Student: The target is UPF0212 protein VNG_0879C from Halobacterium salinarum: MSNYVVAMEAAWLVRDVENSDDAIGVAVSEAGKRLNDQDLDYVEVEAGVTGCPACGEGLDAAFLAANTALVGLVLELTVFNADSDEHAQRIAKSEVGGALRDVPLEVIDVIEDGDAPAEEA

The starting design is a 67-residue minibinder: SNLRRARRMLRRLFLYEETFARQAQRVVDAMGRMSPGEVVRDVEIIRSFGRQVLEGFDLFIAWARSQ

How does it sit on the target?

Tutor: Every structure and effect here comes from prediction, with no binding measured. Two binder helices lie across the target's strands and nearby loops. On helix 1, Arg12 forms a salt bridge with target Glu9, Leu15 rests against target residues 104 to 106, and Tyr16 meets target Ala11, Phe63 and Leu70. On helix 2, Ile45, Phe49 and Gln52 cover the target's stretch from Phe63 to Leu70.

Student: Can you tell me whether F49V damages the interface?

Tutor: Yes, predicted binding suffers. Binder Phe49 covers target Phe63, Ala65, Thr68, Ala69 and Leu70, whereas the variant has no reliable placement. Valine is probably too short to fill this largely nonpolar patch.

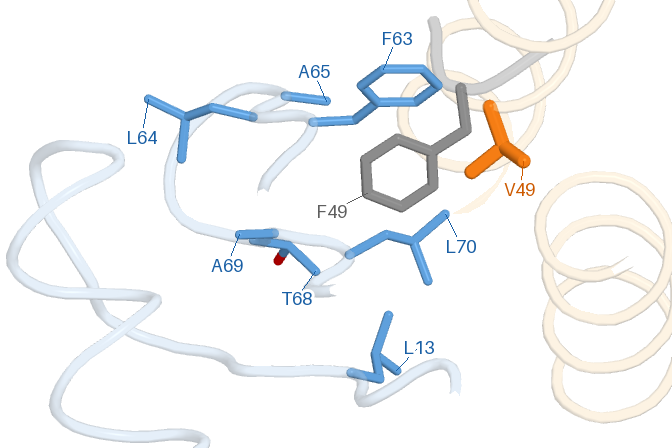
F49V overlaid on the parent's pose near target Phe63 and Leu70, with the old side chain gray, the new orange and target residues blue. Dashes in these pictures mark polar contacts in a single prediction; only those that persist from model to model count as bonds in the text.

Student: Is the Q23R/I45W variant a stronger binder?

Tutor: No, it is modelled as weaker, with an uncertain pose. Binder Gln23 hydrogen-bonds to target Arg15, and binder Ile45 fits against target Ala65, Ala66 and Thr68. Charge repulsion or tryptophan's bulk could be responsible.

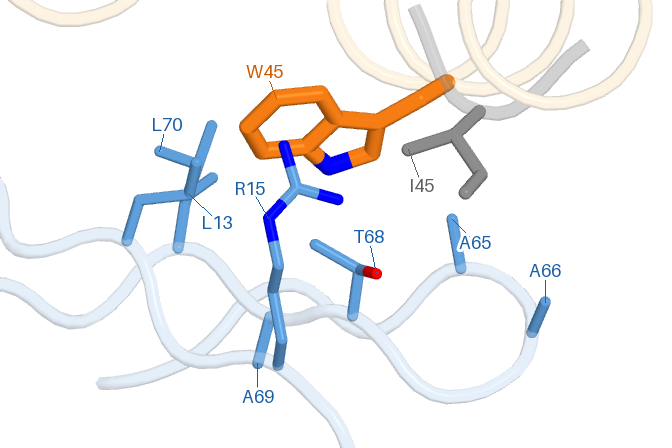
I45W overlaid on the parent's pose, beside target Ala65, Ala66 and Thr68.

Student: Is V53R predicted to bind more strongly?

Tutor: No, it appears weaker. Val53 on helix 2 grazes target Phe63, and with arginine the binder finds no convincing position. A charge probably suits that aromatic surface poorly.

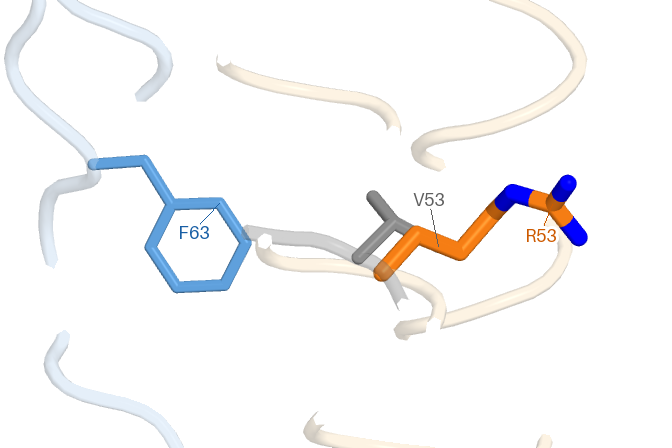
V53R beside target Phe63.

Student: Does R11I damage the interface?

Tutor: No, predicted binding improves greatly. Arg11 on helix 1 only brushes target Glu106, while isoleucine nestles against target Glu106 and Ile108. Binder Arg7 also gains a hydrogen bond to the target's Ile108 backbone. A compact hydrophobic side chain seems to fit this strand better. This becomes the parent sequence.

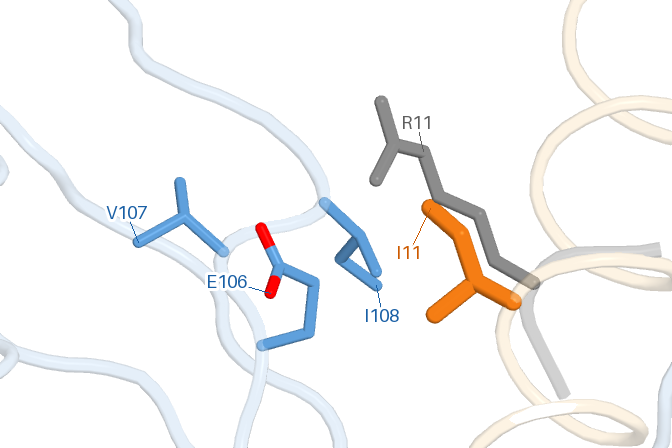
R11I beside target Glu106, Val107 and Ile108.

Student: Is R12M a stronger binder?

Tutor: No, it is predicted to be weaker. Binder Arg12 pairs with target Glu9, touches target Leu59, and hydrogen-bonds to target Thr50 and the Gly48 backbone. Methionine keeps only packing against Glu9, so the lost polar bonds probably matter in this parent.

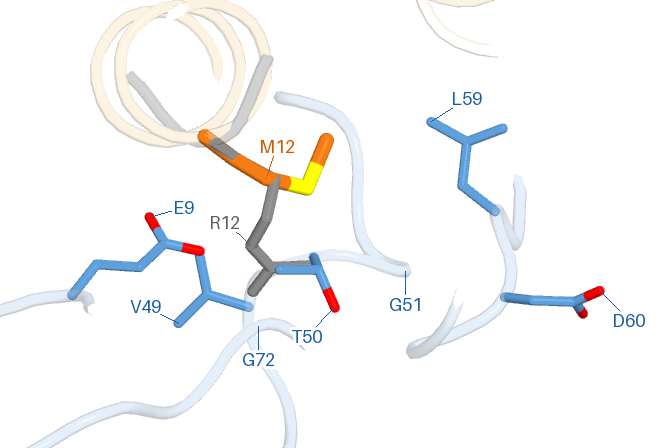
R12M among target Glu9, Thr50 and Leu59.

Student: Is V53I/L59I expected to bind more strongly?

Tutor: No, it appears weaker. On helix 2, Ile53 makes fuller contact with target Phe63, while position 59 still only skims the surface near target Gly58. Binder Ile45 loses target Thr68. These small shifts don't clearly explain the decline.

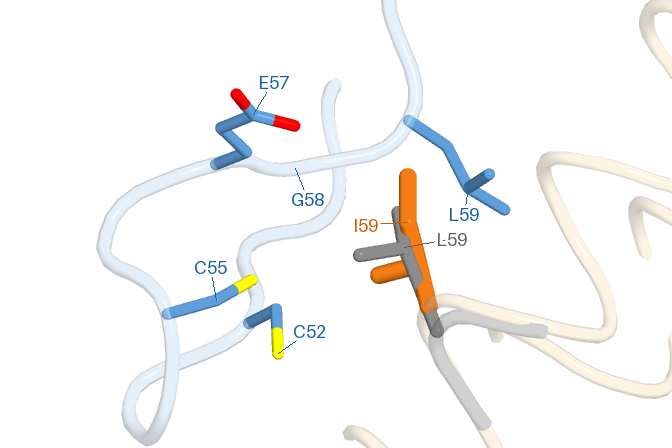
Binder L59I near target Gly58 and Leu59.

Student: Would L15M/F49I harm the interface?

Tutor: Yes, predicted binding suffers badly, and no dependable pose emerges. In the parent, binder Leu15 lies between target Glu9 and Pro104, and binder Phe49 covers the target's Phe63 patch. Both replacements remain hydrophobic, which suggests that shape matters, though neither can be blamed alone.

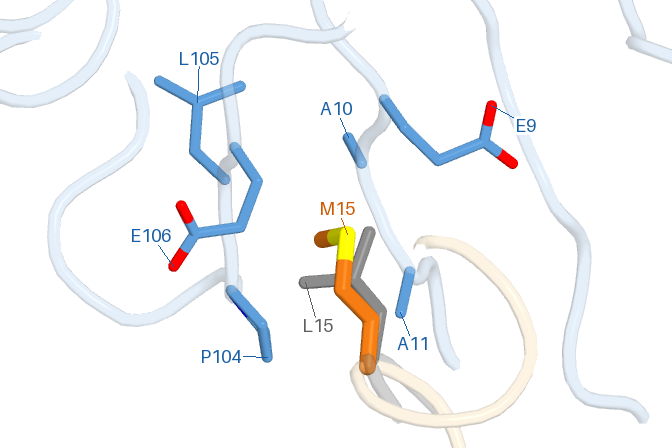
L15M near target Glu9, Pro104, Leu105 and Glu106.

Student: Is the F20L variant a stronger binder?

Tutor: Yes, it is modelled as stronger. Either residue on helix 1 makes only glancing contact with target Leu70. Binder Phe49 gains target Leu64, but binder Tyr16 loses a backbone hydrogen bond to target Ala61, and binder Ile45 loses target Ala65. The contacts leave the gain unexplained. F20L is carried forward.

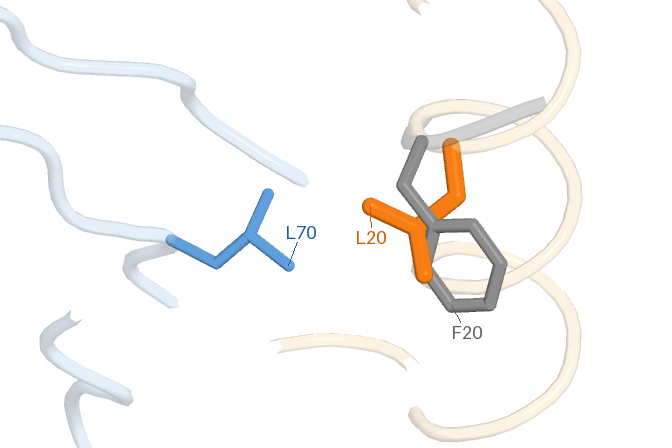
F20L beside target Leu70.

Student: Is E18A/F49L predicted to bind more strongly?

Tutor: Yes, it appears to. Binder Ala18 keeps the contact with target Pro104 and removes a negative charge near target Glu106. Binder Leu49 retains target Phe63, Leu64, Ala65 and Leu70, giving up Thr68 and Ala69. Binder Thr19 gains a hydrogen bond to the target's Ala11 backbone. Reduced repulsion or a better fit could contribute, and both substitutions join the parent sequence.

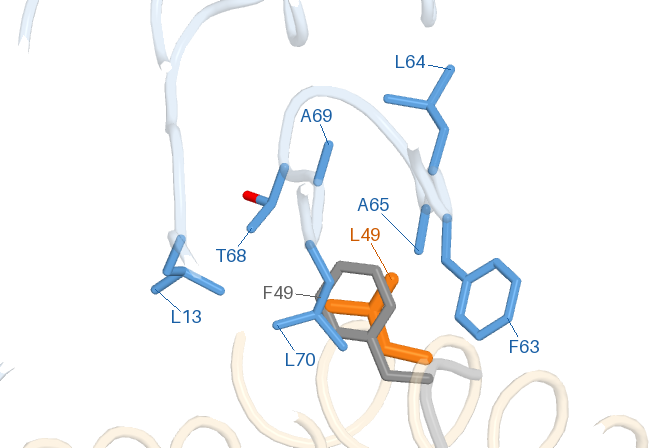
F49L among target Phe63, Leu64, Ala65 and Leu70.

Student: Can you tell me whether D42E/V53I/L54G damages the interface?

Tutor: No, binding is expected to benefit. On helix 2, Glu42 forms a salt bridge with target Arg15 that the shorter aspartate lacks. Ile53 reaches target Leu70 as well as Phe63, while position 54 makes no lasting contact either way. Binder Gln23 loses its hydrogen bond to that arginine. Extra reach may help, but V53I also appears in a weaker variant, so the credit stays with the group. All three are kept.

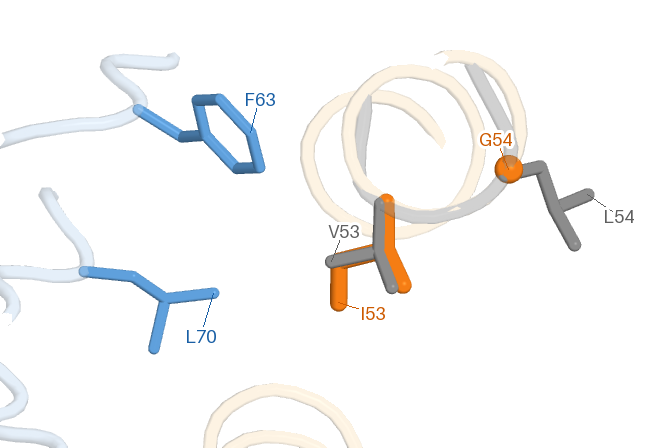
V53I/L54G with target Phe63 and Leu70.

Student: Is M9V/L15F/R22K a stronger binder?

Tutor: No, it is predicted to be far weaker. On helix 1, position 9 trades target Leu59 for Thr50, and Phe15 spreads onto target Ala10 and Ala11. Lys22 loses arginine's salt bridge and backbone hydrogen bond with target Asp102. Binder Arg7 and Tyr16 also lose hydrogen bonds to the target backbone. Those losses may outweigh the new contacts.

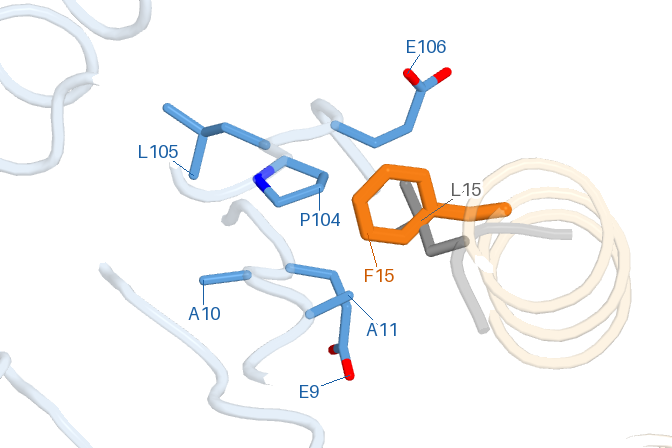
L15F among target Glu9, Ala10, Ala11 and Pro104.

Student: Is R8Y/L49R/Q52K predicted to bind more strongly?

Tutor: No, it appears much weaker and cannot be placed reliably. In the parent, binder Arg8 pairs with target Glu9, and binder Gln52 hydrogen-bonds to the target's Leu64 backbone. Replacing both while putting a charge into binder Leu49's nonpolar site plausibly disrupts the fit.

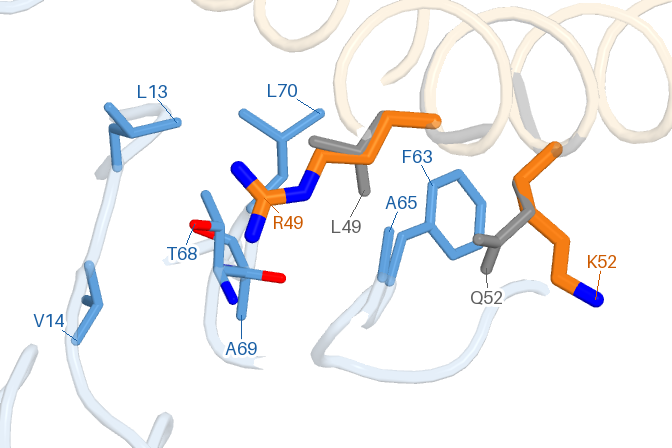
L49R/Q52K overlaid on the parent's pose, near target Phe63, Ala65 and Leu70.

Student: Does M9F damage the interface?

Tutor: No, predicted binding holds. Met9 on helix 1 touches target Leu59, and phenylalanine adds target Thr50, Gly51 and Cys52, while binder Arg12 loses packing against target Gly48. The wider contact brings no clear advantage, so the parent stays.

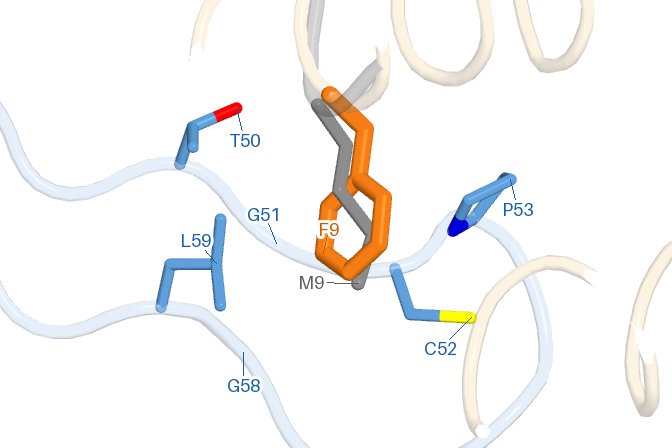
M9F beside target Thr50, Gly51, Cys52 and Leu59.

Student: Is R8N a stronger binder?

Tutor: No, it is expected to bind about as well. Asparagine on helix 1 gives up the salt bridge to target Glu9 and scarcely reaches target Ile108. That bridge seems dispensable, perhaps because binder Arg12 also pairs with the glutamate. The parent keeps Arg8.

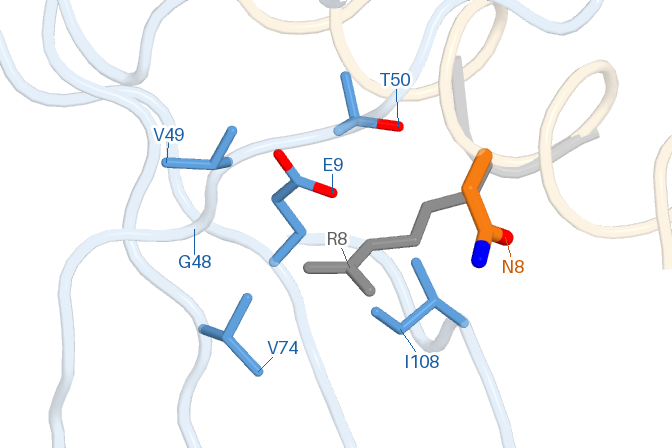
R8N near target Glu9, Thr50 and Ile108.

Student: Is I11L predicted to bind more strongly?

Tutor: No, it appears comparable. Leucine covers target Glu106 and Ile108 as isoleucine does, although binder Arg7 loses its hydrogen bond. Either branched hydrocarbon seems to serve, and binder Ile11 stays.

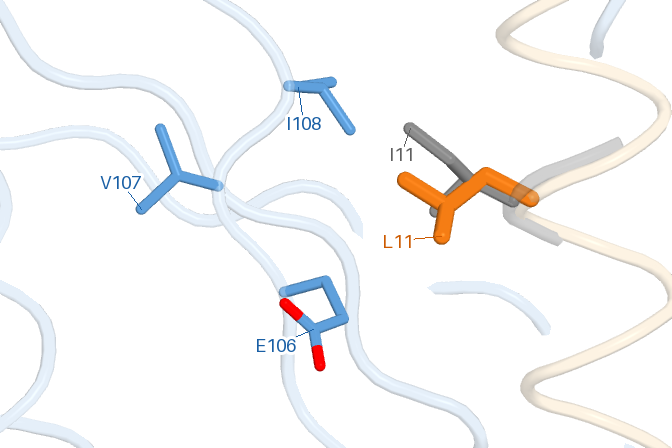
I11L beside target Glu106 and Ile108.

Student: Would R12M/T19A/W63Y harm the interface?

Tutor: No, modelled binding holds. Binder Met12 touches target Glu9, Ala11 and Gly72 without arginine's polar bonds. Binder Ala19 loses threonine's hydrogen bond and keeps only target Pro104, while binder Tyr63 replaces tryptophan against target Pro53 and Ala54. R12M alone is unfavorable in an earlier parent, so its cost apparently depends on the surrounding sequence, in a way the contacts don't explain. None is kept.

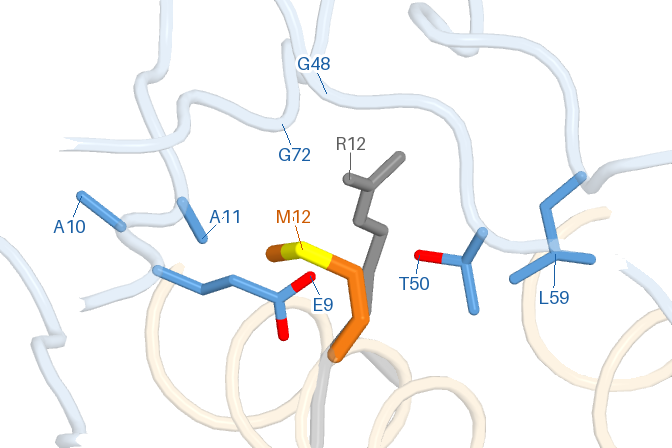
R12M among target Glu9, Ala11 and Gly72.

Student: Is the R5M variant a stronger binder?

Tutor: No, its predicted binding is about the same. Arg5 on helix 1 sits at the fringe of target Thr50, Gly51 and Pro53. Methionine settles onto the latter two, while binder Arg12 exchanges some packing for a hydrogen bond to target Thr50. The changes may offset each other, and the parent stays.

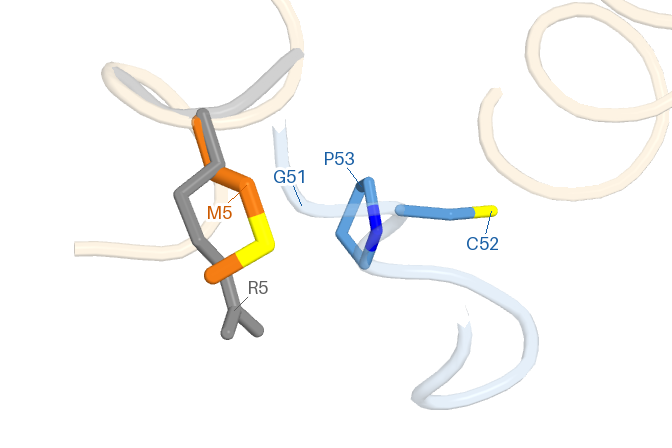
R5M near target Gly51, Cys52 and Pro53.

Student: Is L13R/A18L/E42L expected to bind more strongly?

Tutor: No, it appears far weaker, with no trustworthy pose. In the parent, binder Leu13 meets target Leu59, binder Ala18 meets target Pro104, and binder Glu42 pairs with target Arg15. A charge at a hydrophobic contact, added bulk and a lost salt bridge could each contribute.

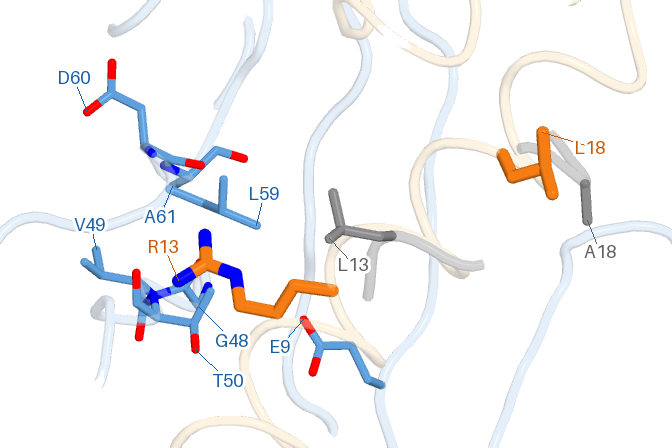
L13R/A18L overlaid on the parent's pose, with target Glu9, Thr50 and Leu59.

Student: Does S48D damage the interface?

Tutor: No, binding is predicted to hold. Ser48 on helix 2 hardly reaches target Ala65, while aspartate rests against it. Alanine's methyl group offers no partner for the charge, which may explain why little changes. The substitution is not kept.

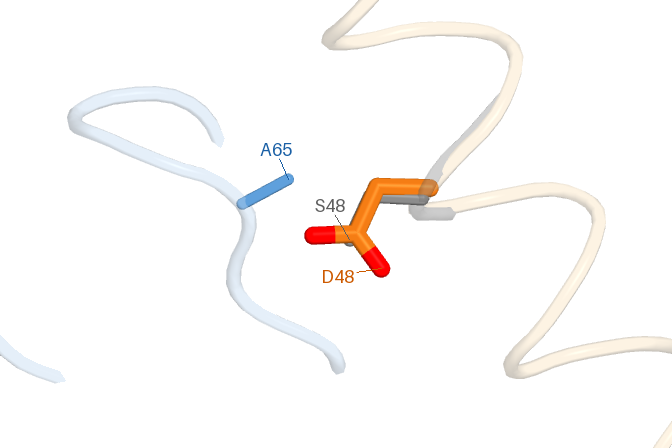
S48D beside target Ala65.

Student: Which design is best overall?

Tutor: The one carrying R11I/E18A/F20L/D42E/F49L/V53I/L54G, which is predicted to bind far better than the start: SNLRRARRMLIRLFLYEATLARQAQRVVDAMGRMSPGEVVREVEIIRSLGRQIGEGFDLFIAWARSQ

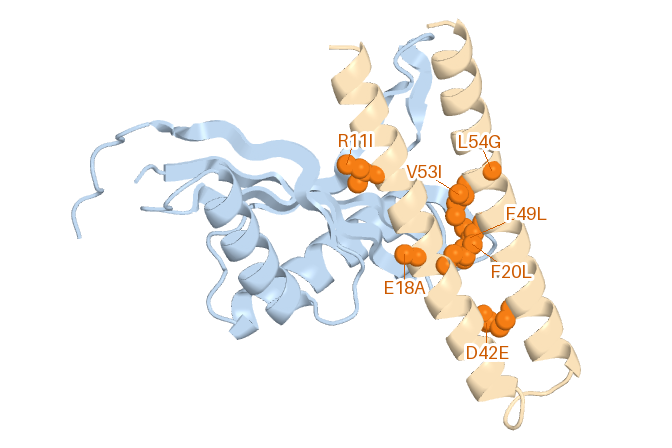
The final complex, with the target pale blue, the binder pale orange and side chains that differ from the start as orange spheres.

Student: What does this target want from a binder?

Tutor: The predictions favor well-fitted hydrophobic side chains bordered by polar contacts. On helix 1, they favor isoleucine or leucine at 11 against target Ile108, the clearest single gain, and leucine over phenylalanine at 20. Binder Leu13, Leu15 and Tyr16 supply central packing, though none is varied alone. On helix 2, Leu49 and Ile53 cover target Phe63 and Leu70.

Around these, binder Arg12, Arg22 and Glu42 pair with target Glu9, Asp102 and Arg15, respectively, and a small binder Ala18 sits against target Pro104. Support for the choices at binder positions 18, 22, 42, 49 and 53 comes from combined substitutions, and Arg12 is replaceable in one combination.

The predictions disfavor valine at binder position 49 and arginine at 53, along with combinations that replace Leu15 or put arginine at 13 or 49. Extra contact at binder positions 5, 9 and 48 brings no clear predicted gain.